# Design review: an antibody Fv against acylphosphatase

Target, acylphosphatase: MKQAQHFFISGRVQGVGFRWATCNRAIDLQLTGWVRNLSDGRVEVWAEGEALSLAHLAEWLKHGPSTARVEGLSESMVEAKNYKDFREIA

Starting Fv, numbered sequentially along each chain: VH: EVQLVQSGAEVKKPGESLKISCKGSGYTFTNYITGWVRQMPGKGLEWMGLILLSRDIIEYSPSFQGQVTISADKSITTAYLQWSSLKASDTAMYYCARAPLSSGGALWSWGQGTLVTVSS VL: DIVMTQTPLSSPVTLGQPASISCRSSQSVFRKFFGNYLSWLQQRPGQPPRLLIYEASKRASGVPDRFSGSGAGTDFTLKISRVEAEDVGVYYCMQTFTSNYTFGGGTKVEIK

Computed backbone of the complex, before any changes:
Amino acid sequence: MKQAQHFFISGRVQGVGFRWATCNRAIDLQLTGWVRNLSDGRVEVWAEGEALSLAHLAEWLKHGPSTARVEGLSESMVEAKNYKDFREIA
Amino acid sequence: EVQLVQSGAEVKKPGESLKISCKGSGYTFTNYITGWVRQMPGKGLEWMGLILLSRDIIEYSPSFQGQVTISADKSITTAYLQWSSLKASDTAMYYCARAPLSSGGALWSWGQGTLVTVSS
Amino acid sequence: DIVMTQTPLSSPVTLGQPASISCRSSQSVFRKFFGNYLSWLQQRPGQPPRLLIYEASKRASGVPDRFSGSGAGTDFTLKISRVEAEDVGVYYCMQTFTSNYTFGGGTKVEIK
Repeated sequence: MKQAQHFFISGRVQGVGFRWATCNRAIDLQLTGWVRNLSDGRVEVWAEGEALSLAHLAEWLKHGPSTARVEGLSESMVEAKNYKDFREIA
Repeated sequence: EVQLVQSGAEVKKPGESLKISCKGSGYTFTNYITGWVRQMPGKGLEWMGLILLSRDIIEYSPSFQGQVTISADKSITTAYLQWSSLKASDTAMYYCARAPLSSGGALWSWGQGTLVTVSS
Repeated sequence: DIVMTQTPLSSPVTLGQPASISCRSSQSVFRKFFGNYLSWLQQRPGQPPRLLIYEASKRASGVPDRFSGSGAGTDFTLKISRVEAEDVGVYYCMQTFTSNYTFGGGTKVEIK
């Protein structure tokens, strides 16, 4: 069953390849949605797909790429918007 | 020390119900996948399904959907596998196993198995 | 479902000689940024399965270095460089690429 989850990641997470790494992992997990930088320094992720795939993405987001230092992760279940790919957005 | 301790062997008749258990210790039970694996006498391993409580996931192999119920009680860190009406073809060894969400989802820890014998 | 095909079904081996077990998946189990969702299990007679290799090539804790895994995508191999008496048992590959995990049919390693 398709689910959707919305994530906010805080810490040293911008300028460290976080969005690129997130796209690659999400695509590998056959998830759709997007990732973006927020003006407050956080990274925001919207991901849709199978529940176990979303669980794997969430687990990875707790740490991010080796160049990042994740200090917090918040997530909530949301209604799917049926995105067709996964990309970085503005 | 991570341990998965399963309930003891069962001898049942067709049509009876059964609930077997797998108690996990030494880890945060709700954060790991607990999977169930069947091994019929002299046969290989078959995946039955999994539970992951931290994300409210219960999933079944298509071959076992509707045939068994997977559940858990987090207060006693125990997963369950349950039949409402056993058949002779349910005679098998049943294993529980634990997987992280990392390491490719590999099954790092295994219970000792529960032998279920169903005969008239 | 991803079908996992193991060969051979039985591998009788002289003590101290190598053994090689092949596993082929019906579709790729590789994710570019996560690796291969392929593991190898050992089941000694009368015992539960035990993890040997994860992510196709990484040895699990406590596994002797005579066990090695290789391969990518759809074709995988488990090698035992020098078979010992304690290596007798059935070896399974399994994939965890999808939420419906599947096992190979097993390969019995025995001393001849």

All structures and changes in binding described here were computed, and none was measured.

## 1. Light-chain R31W/F34N

The R31W/F34N mutant was predicted to associate far less readily than the starting design, which remained the reference. In CDR-L1, R31 had hydrogen-bonded to the backbone of target D28 and lain against D28 and L29, while F34 had covered target R25 and L29. The mutant could not be placed reliably on the target, so its contacts were unknown, and neither substitution could be blamed alone.

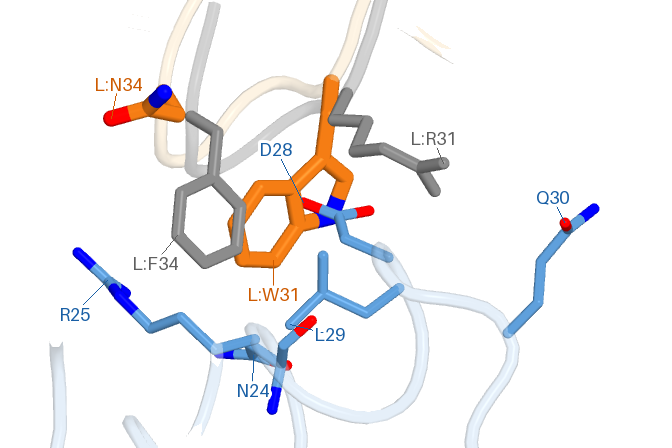
Light-chain R31W/F34N laid onto the reference pose near target R25, D28 and L29, with old side chains in gray, new ones in orange and target residues in blue. Dashes in these pictures mark polar contacts in a single prediction; some don't hold up in repeat predictions, and the text doesn't count them.

## 2. Heavy-chain R55K/W108D

R55K/W108D was modelled as a tighter binder and became the reference. In CDR-H2, K55 kept the arginine's salt bridge to target E75 but gave up its contact with target A55. Position 108 in CDR-H3 made no lasting contact with the target as either tryptophan or aspartate. The contacts did not explain the gain, and both substitutions were carried forward without their effects being separated.

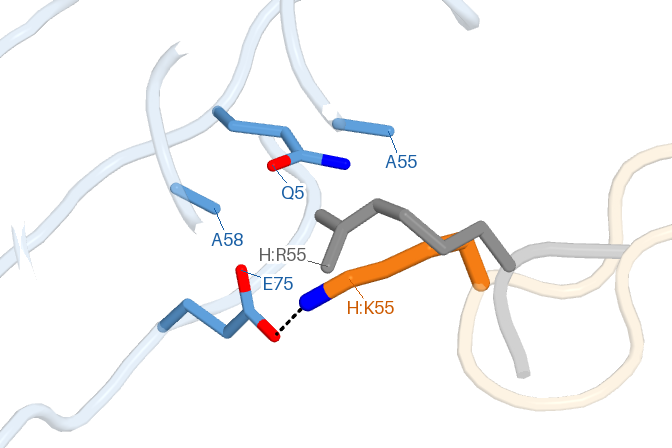
Heavy-chain R55K with target Q5, A55, A58 and E75.

## 3. Heavy-chain K55Y

With K55Y in place, binding was expected to be comparable, so the reference kept its lysine. Tyrosine lost the salt bridge to target E75 and instead rested against A55 and A58 on a target helix. Small alanines leave room for a ring, and that packing may have offset the lost charge pair. A positive charge therefore did not appear essential here.

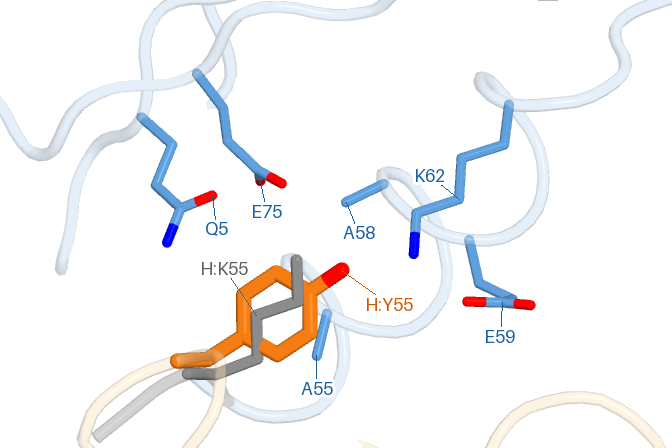
Heavy-chain K55Y with target residues including A55, A58 and E75.

## 4. Light-chain F33W/Y37E

F33W/Y37E appeared strongly unfavorable to predicted binding and was dropped. In CDR-L1, F33 had lain across target N24, R25 and D28, with a backbone hydrogen bond to D28. W33 kept all of this except the N24 contact. Light-chain Y37 had only grazed target L29, and E37 made no persistent contact.

Elsewhere, light-chain F34 lost its hold on target R25 and L29, while heavy-chain K55 picked up target A55. A carboxylate beside this hydrophobic patch may have unsettled the loop, but this mutant alone could not distinguish that from an effect of the larger ring.

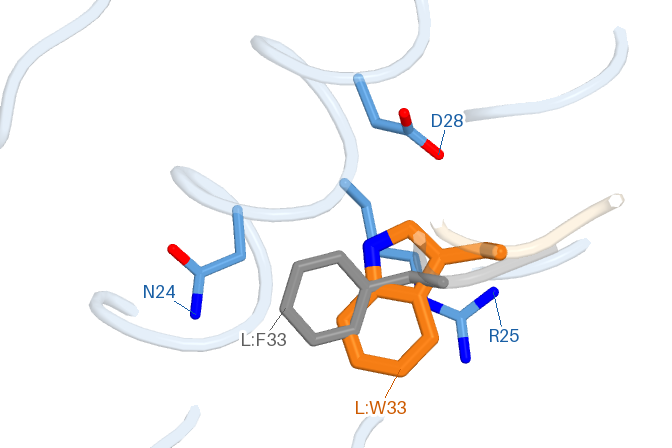
Light-chain F33W with target N24, R25 and D28.

## 5. Heavy-chain I57D

The computed effect of I57D on binding was favorable, and the mutant became the reference. In CDR-H2, isoleucine had touched target A51 and L52, whereas aspartate touched M1 and A51. Heavy-chain L50 took over the contact with target L52, and heavy-chain K55 gained a backbone hydrogen bond to target Q3 and a hydrogen bond to Q5. The smaller, polar side chain may have let the loop settle closer to that target strand, so that the benefit came through its neighbors.

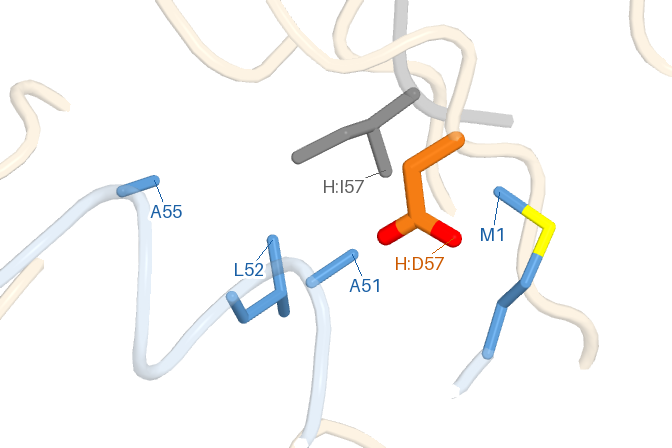
Heavy-chain I57D with target M1, A51, L52 and A55.

## 6. Light-chain F33Q

The F33Q mutant was predicted to bind much less readily than the reference and was set aside. Phenylalanine had spanned target N24, R25 and D28, and no dependable pose emerged with glutamine. A flat ring can cover the aliphatic parts of polar side chains on a helix, a role that a flexible amide probably filled poorly.

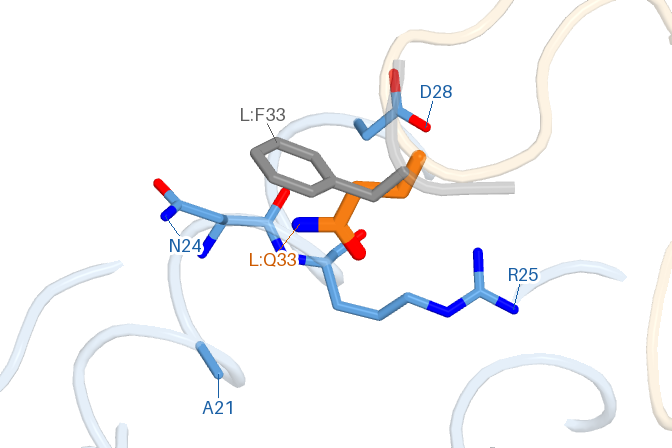
Light-chain F33Q with target A21, N24, R25 and D28.

## 7. Light-chain R31V

R31V was modelled as a far looser binder, and the reference stood. Arginine had supplied both a hydrogen bond to the backbone of target D28 and packing against D28 and L29. Valine is short and has no side-chain donor, so it presumably could not do both jobs. The mutant's placement was too uncertain to confirm this.

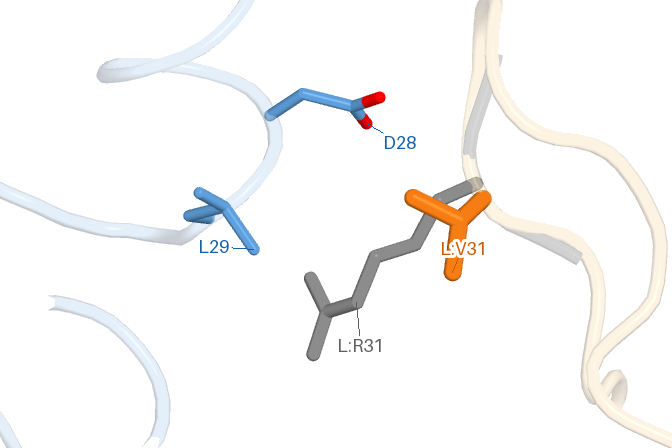
Light-chain R31V laid onto the reference pose beside target D28 and L29.

## 8. Light-chain F33L

When F33L was made, expected binding was much poorer, so phenylalanine stayed. Leucine kept the backbone hydrogen bond to target D28 and the contact with R25, but its other packing moved from N24 and D28 to L29, H56 and W60.

Light-chain K32 gained a contact with target D28, but light-chain F34 lost target R25 and L29, and heavy-chain L50 lost target L52. Leucine seemed to have slipped toward the site of F34 and displaced it. Hydrophobicity alone was apparently not enough at position 33.

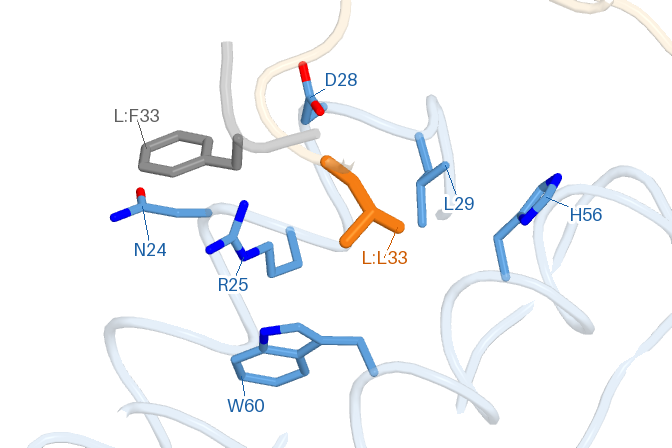
Light-chain F33L with target N24, R25, D28, L29, H56 and W60.

## 9. Light-chain F33N/F34L

Placed in the reference, F33N/F34L seemed highly detrimental to modelled binding and was not retained. It removed both rings that had covered the target helix at N24, R25, D28 and L29, and the resulting complex was too uncertain for contacts to be read. The loss agreed with the earlier non-aromatic substitutions at position 33, so it said little about L34 on its own.

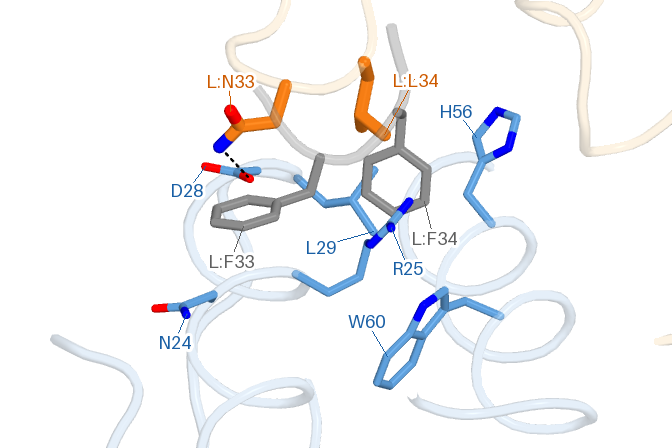
Light-chain F33N/F34L with target N24, R25, D28, L29, H56 and W60.

## 10. Light-chain F34Y

F34Y had a strongly unfavorable predicted effect on binding, and the reference was unchanged. Tyrosine still lay against target R25 and L29, and light-chain F33 even added a backbone hydrogen bond to R25. These contacts did not account for the loss. One possibility was that the added hydroxyl was poorly accommodated among the largely hydrophobic target residues nearby.

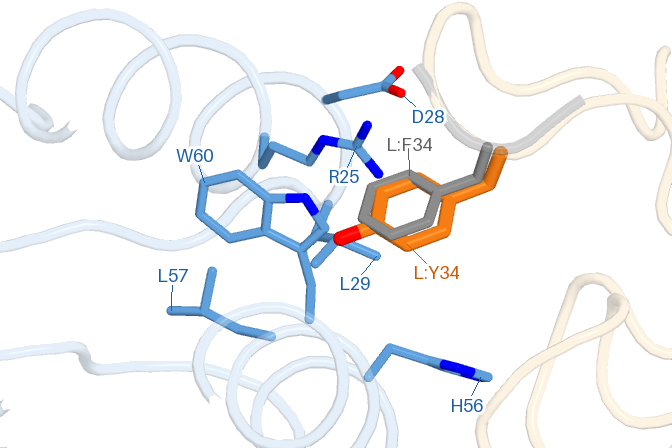
Light-chain F34Y with target R25, D28, L29, H56, L57 and W60.

## 11. Light-chain Y37W

The Y37W mutant was predicted to associate more readily and became the reference. Where tyrosine had only brushed target L29, tryptophan packed against both L29 and H56. The larger indole probably filled space that the phenol had left open, linking CDR-L1 to both target helices. No other contact changed appreciably, which supported a local explanation.

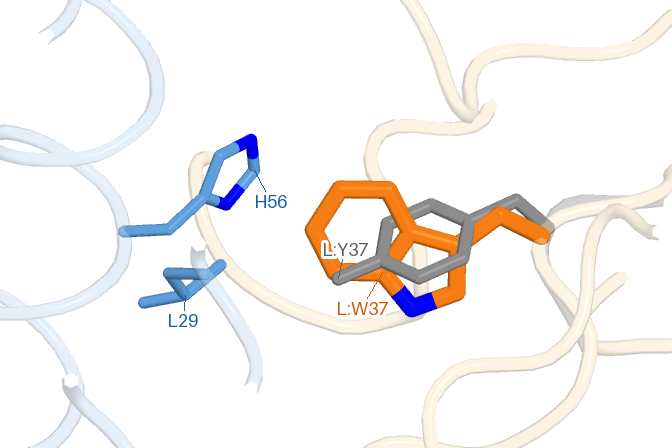
Light-chain Y37W with target L29 and H56.

## 12. Light-chain R31N

R31N was computed to bind far more loosely than the new reference and was discarded. Asparagine preserved the hydrogen bond to the backbone of target D28 and still touched that residue, but it no longer reached L29. The hydrogen bond alone thus seemed insufficient. As with R31V, the missing feature could have been arginine's length, its positive charge near the acidic D28, or both.

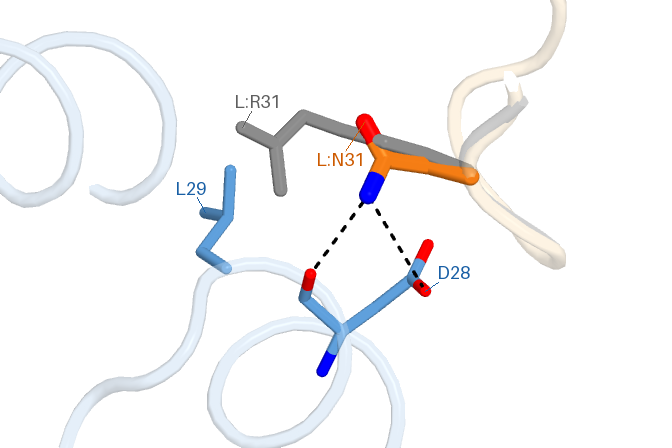
Light-chain R31N with target D28 and L29.

## 13. Heavy-chain E59Y/light-chain S99L

With heavy-chain E59Y and light-chain S99L made together, binding was expected to be far poorer, and neither was kept. Heavy-chain E59 had sat close to the like-charged target E50, and light-chain S99 in CDR-L3 had made only glancing contact with target L52. The mutant had no well-defined pose. Any relief of charge repulsion may have been outweighed by crowding from one or both larger side chains, but the cause stayed unresolved.

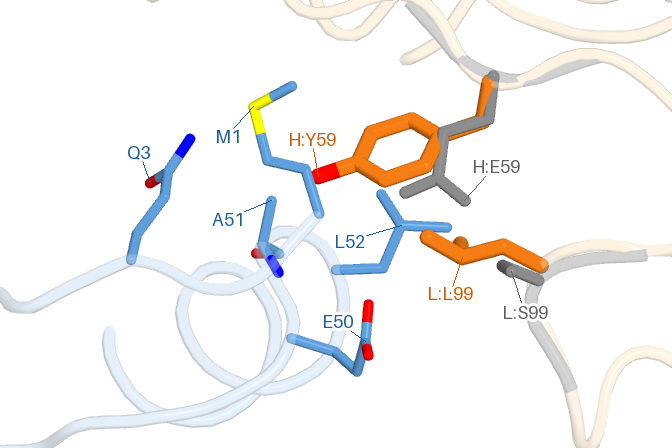
Heavy-chain E59Y and light-chain S99L laid onto the reference pose near target E50, A51 and L52.

## 14. Light-chain F33N/F34K

F33N/F34K appeared very damaging to predicted binding, so the reference held. Light-chain F33 had covered target N24, R25 and D28, and F34 had covered R25, D28 and L29. No trustworthy placement was obtained without them. Lysine could have been repelled by target R25, but F33N/F34L had also fared badly without adding a charge, so the loss of aromatic packing was the simpler reading.

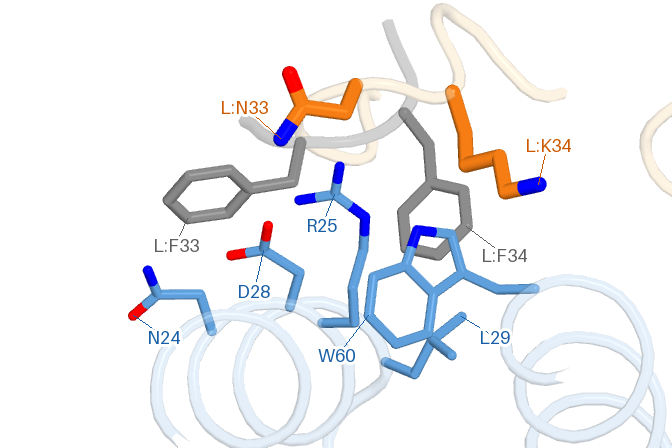
Light-chain F33N/F34K with target N24, R25, D28, L29 and W60.

## 15. Light-chain F33W

The modelled effect of F33W on binding was about neutral, and the reference kept F33. Tryptophan preserved the contacts with target N24, R25 and D28. It also reached target W20 and added a backbone hydrogen bond to R25, with no evident benefit.

Position 33 thus tolerated a second aromatic residue where glutamine and leucine had been costly. This pointed to Y37E as the likelier cause of the loss in mutant 4, although the reference had changed in between.

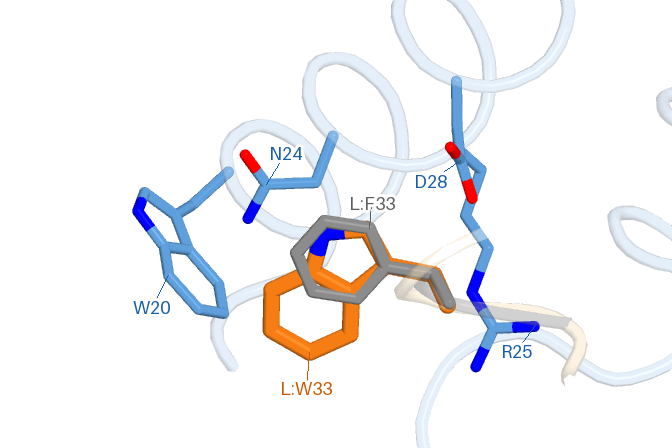
Light-chain F33W with target W20, N24, R25 and D28.

## 16. Light-chain F34E

The F34E mutant was predicted to associate far less readily and was not adopted. Glutamate formed a salt bridge with target R25 but gave up the ring's packing against R25, D28 and L29. Heavy-chain L101 gained packing against target H56. A charge pair apparently could not replace the nonpolar cover that phenylalanine had given this patch.

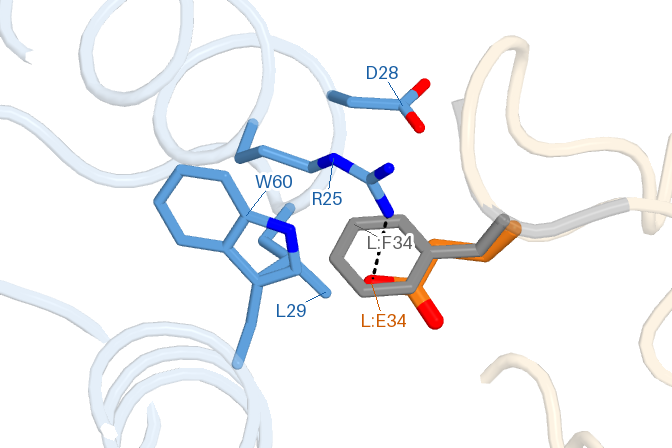
Light-chain F34E with target R25, D28, L29 and W60.

## The best design and what the target favored

The best design was mutant 11, which carried heavy-chain R55K/I57D/W108D and light-chain Y37W. It was predicted to bind far better than the starting Fv, and its interface was modelled with confidence.

Final Fv: VH: EVQLVQSGAEVKKPGESLKISCKGSGYTFTNYITGWVRQMPGKGLEWMGLILLSKDDIEYSPSFQGQVTISADKSITTAYLQWSSLKASDTAMYYCARAPLSSGGALDSWGQGTLVTVSS VL: DIVMTQTPLSSPVTLGQPASISCRSSQSVFRKFFGNWLSWLQQRPGQPPRLLIYEASKRASGVPDRFSGSGAGTDFTLKISRVEAEDVGVYYCMQTFTSNYTFGGGTKVEIK

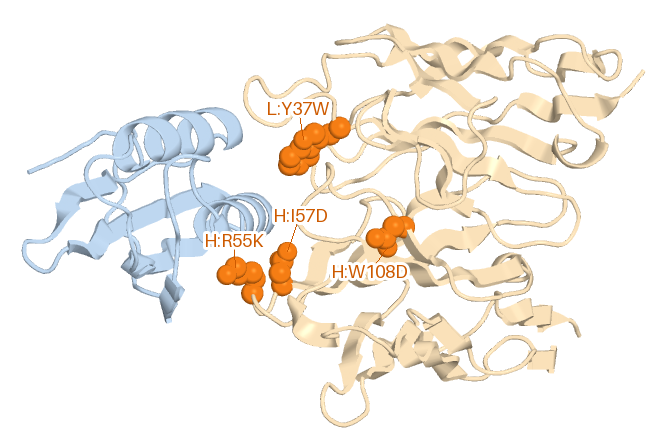
The whole final complex, with the target in pale blue, the Fv in pale orange and the side chains that differ from the start as orange spheres.

The predictions favored, above all, an intact CDR-L1 grip on the target helix bearing N24, R25, D28 and L29. On the light chain, that meant arginine at 31, phenylalanine or tryptophan at 33, and phenylalanine at 34, with positions 32 and 33 making backbone hydrogen bonds to target D28. Tryptophan was preferred at light-chain 37, where it spanned target L29 and H56.

The heavy chain covered the other helix, with I33 and L50 against target L52, and L101 against target A55 and E59 while making a backbone hydrogen bond to H56. These nonpolar positions were never varied. Aspartate was favored over isoleucine at heavy-chain 57. Lysine at heavy-chain 55 reached target Q3, Q5 and E75, though tyrosine had done as well before I57D was added, and the contribution of heavy-chain D108 was never isolated.

The predictions argued against shortening light-chain R31, putting a non-aromatic residue at light-chain 33, or replacing light-chain F34, even with tyrosine or a salt-bridging glutamate. Light-chain Y37E and the pairing of heavy-chain E59Y with light-chain S99L also looked worth avoiding, although that evidence came only from double mutants.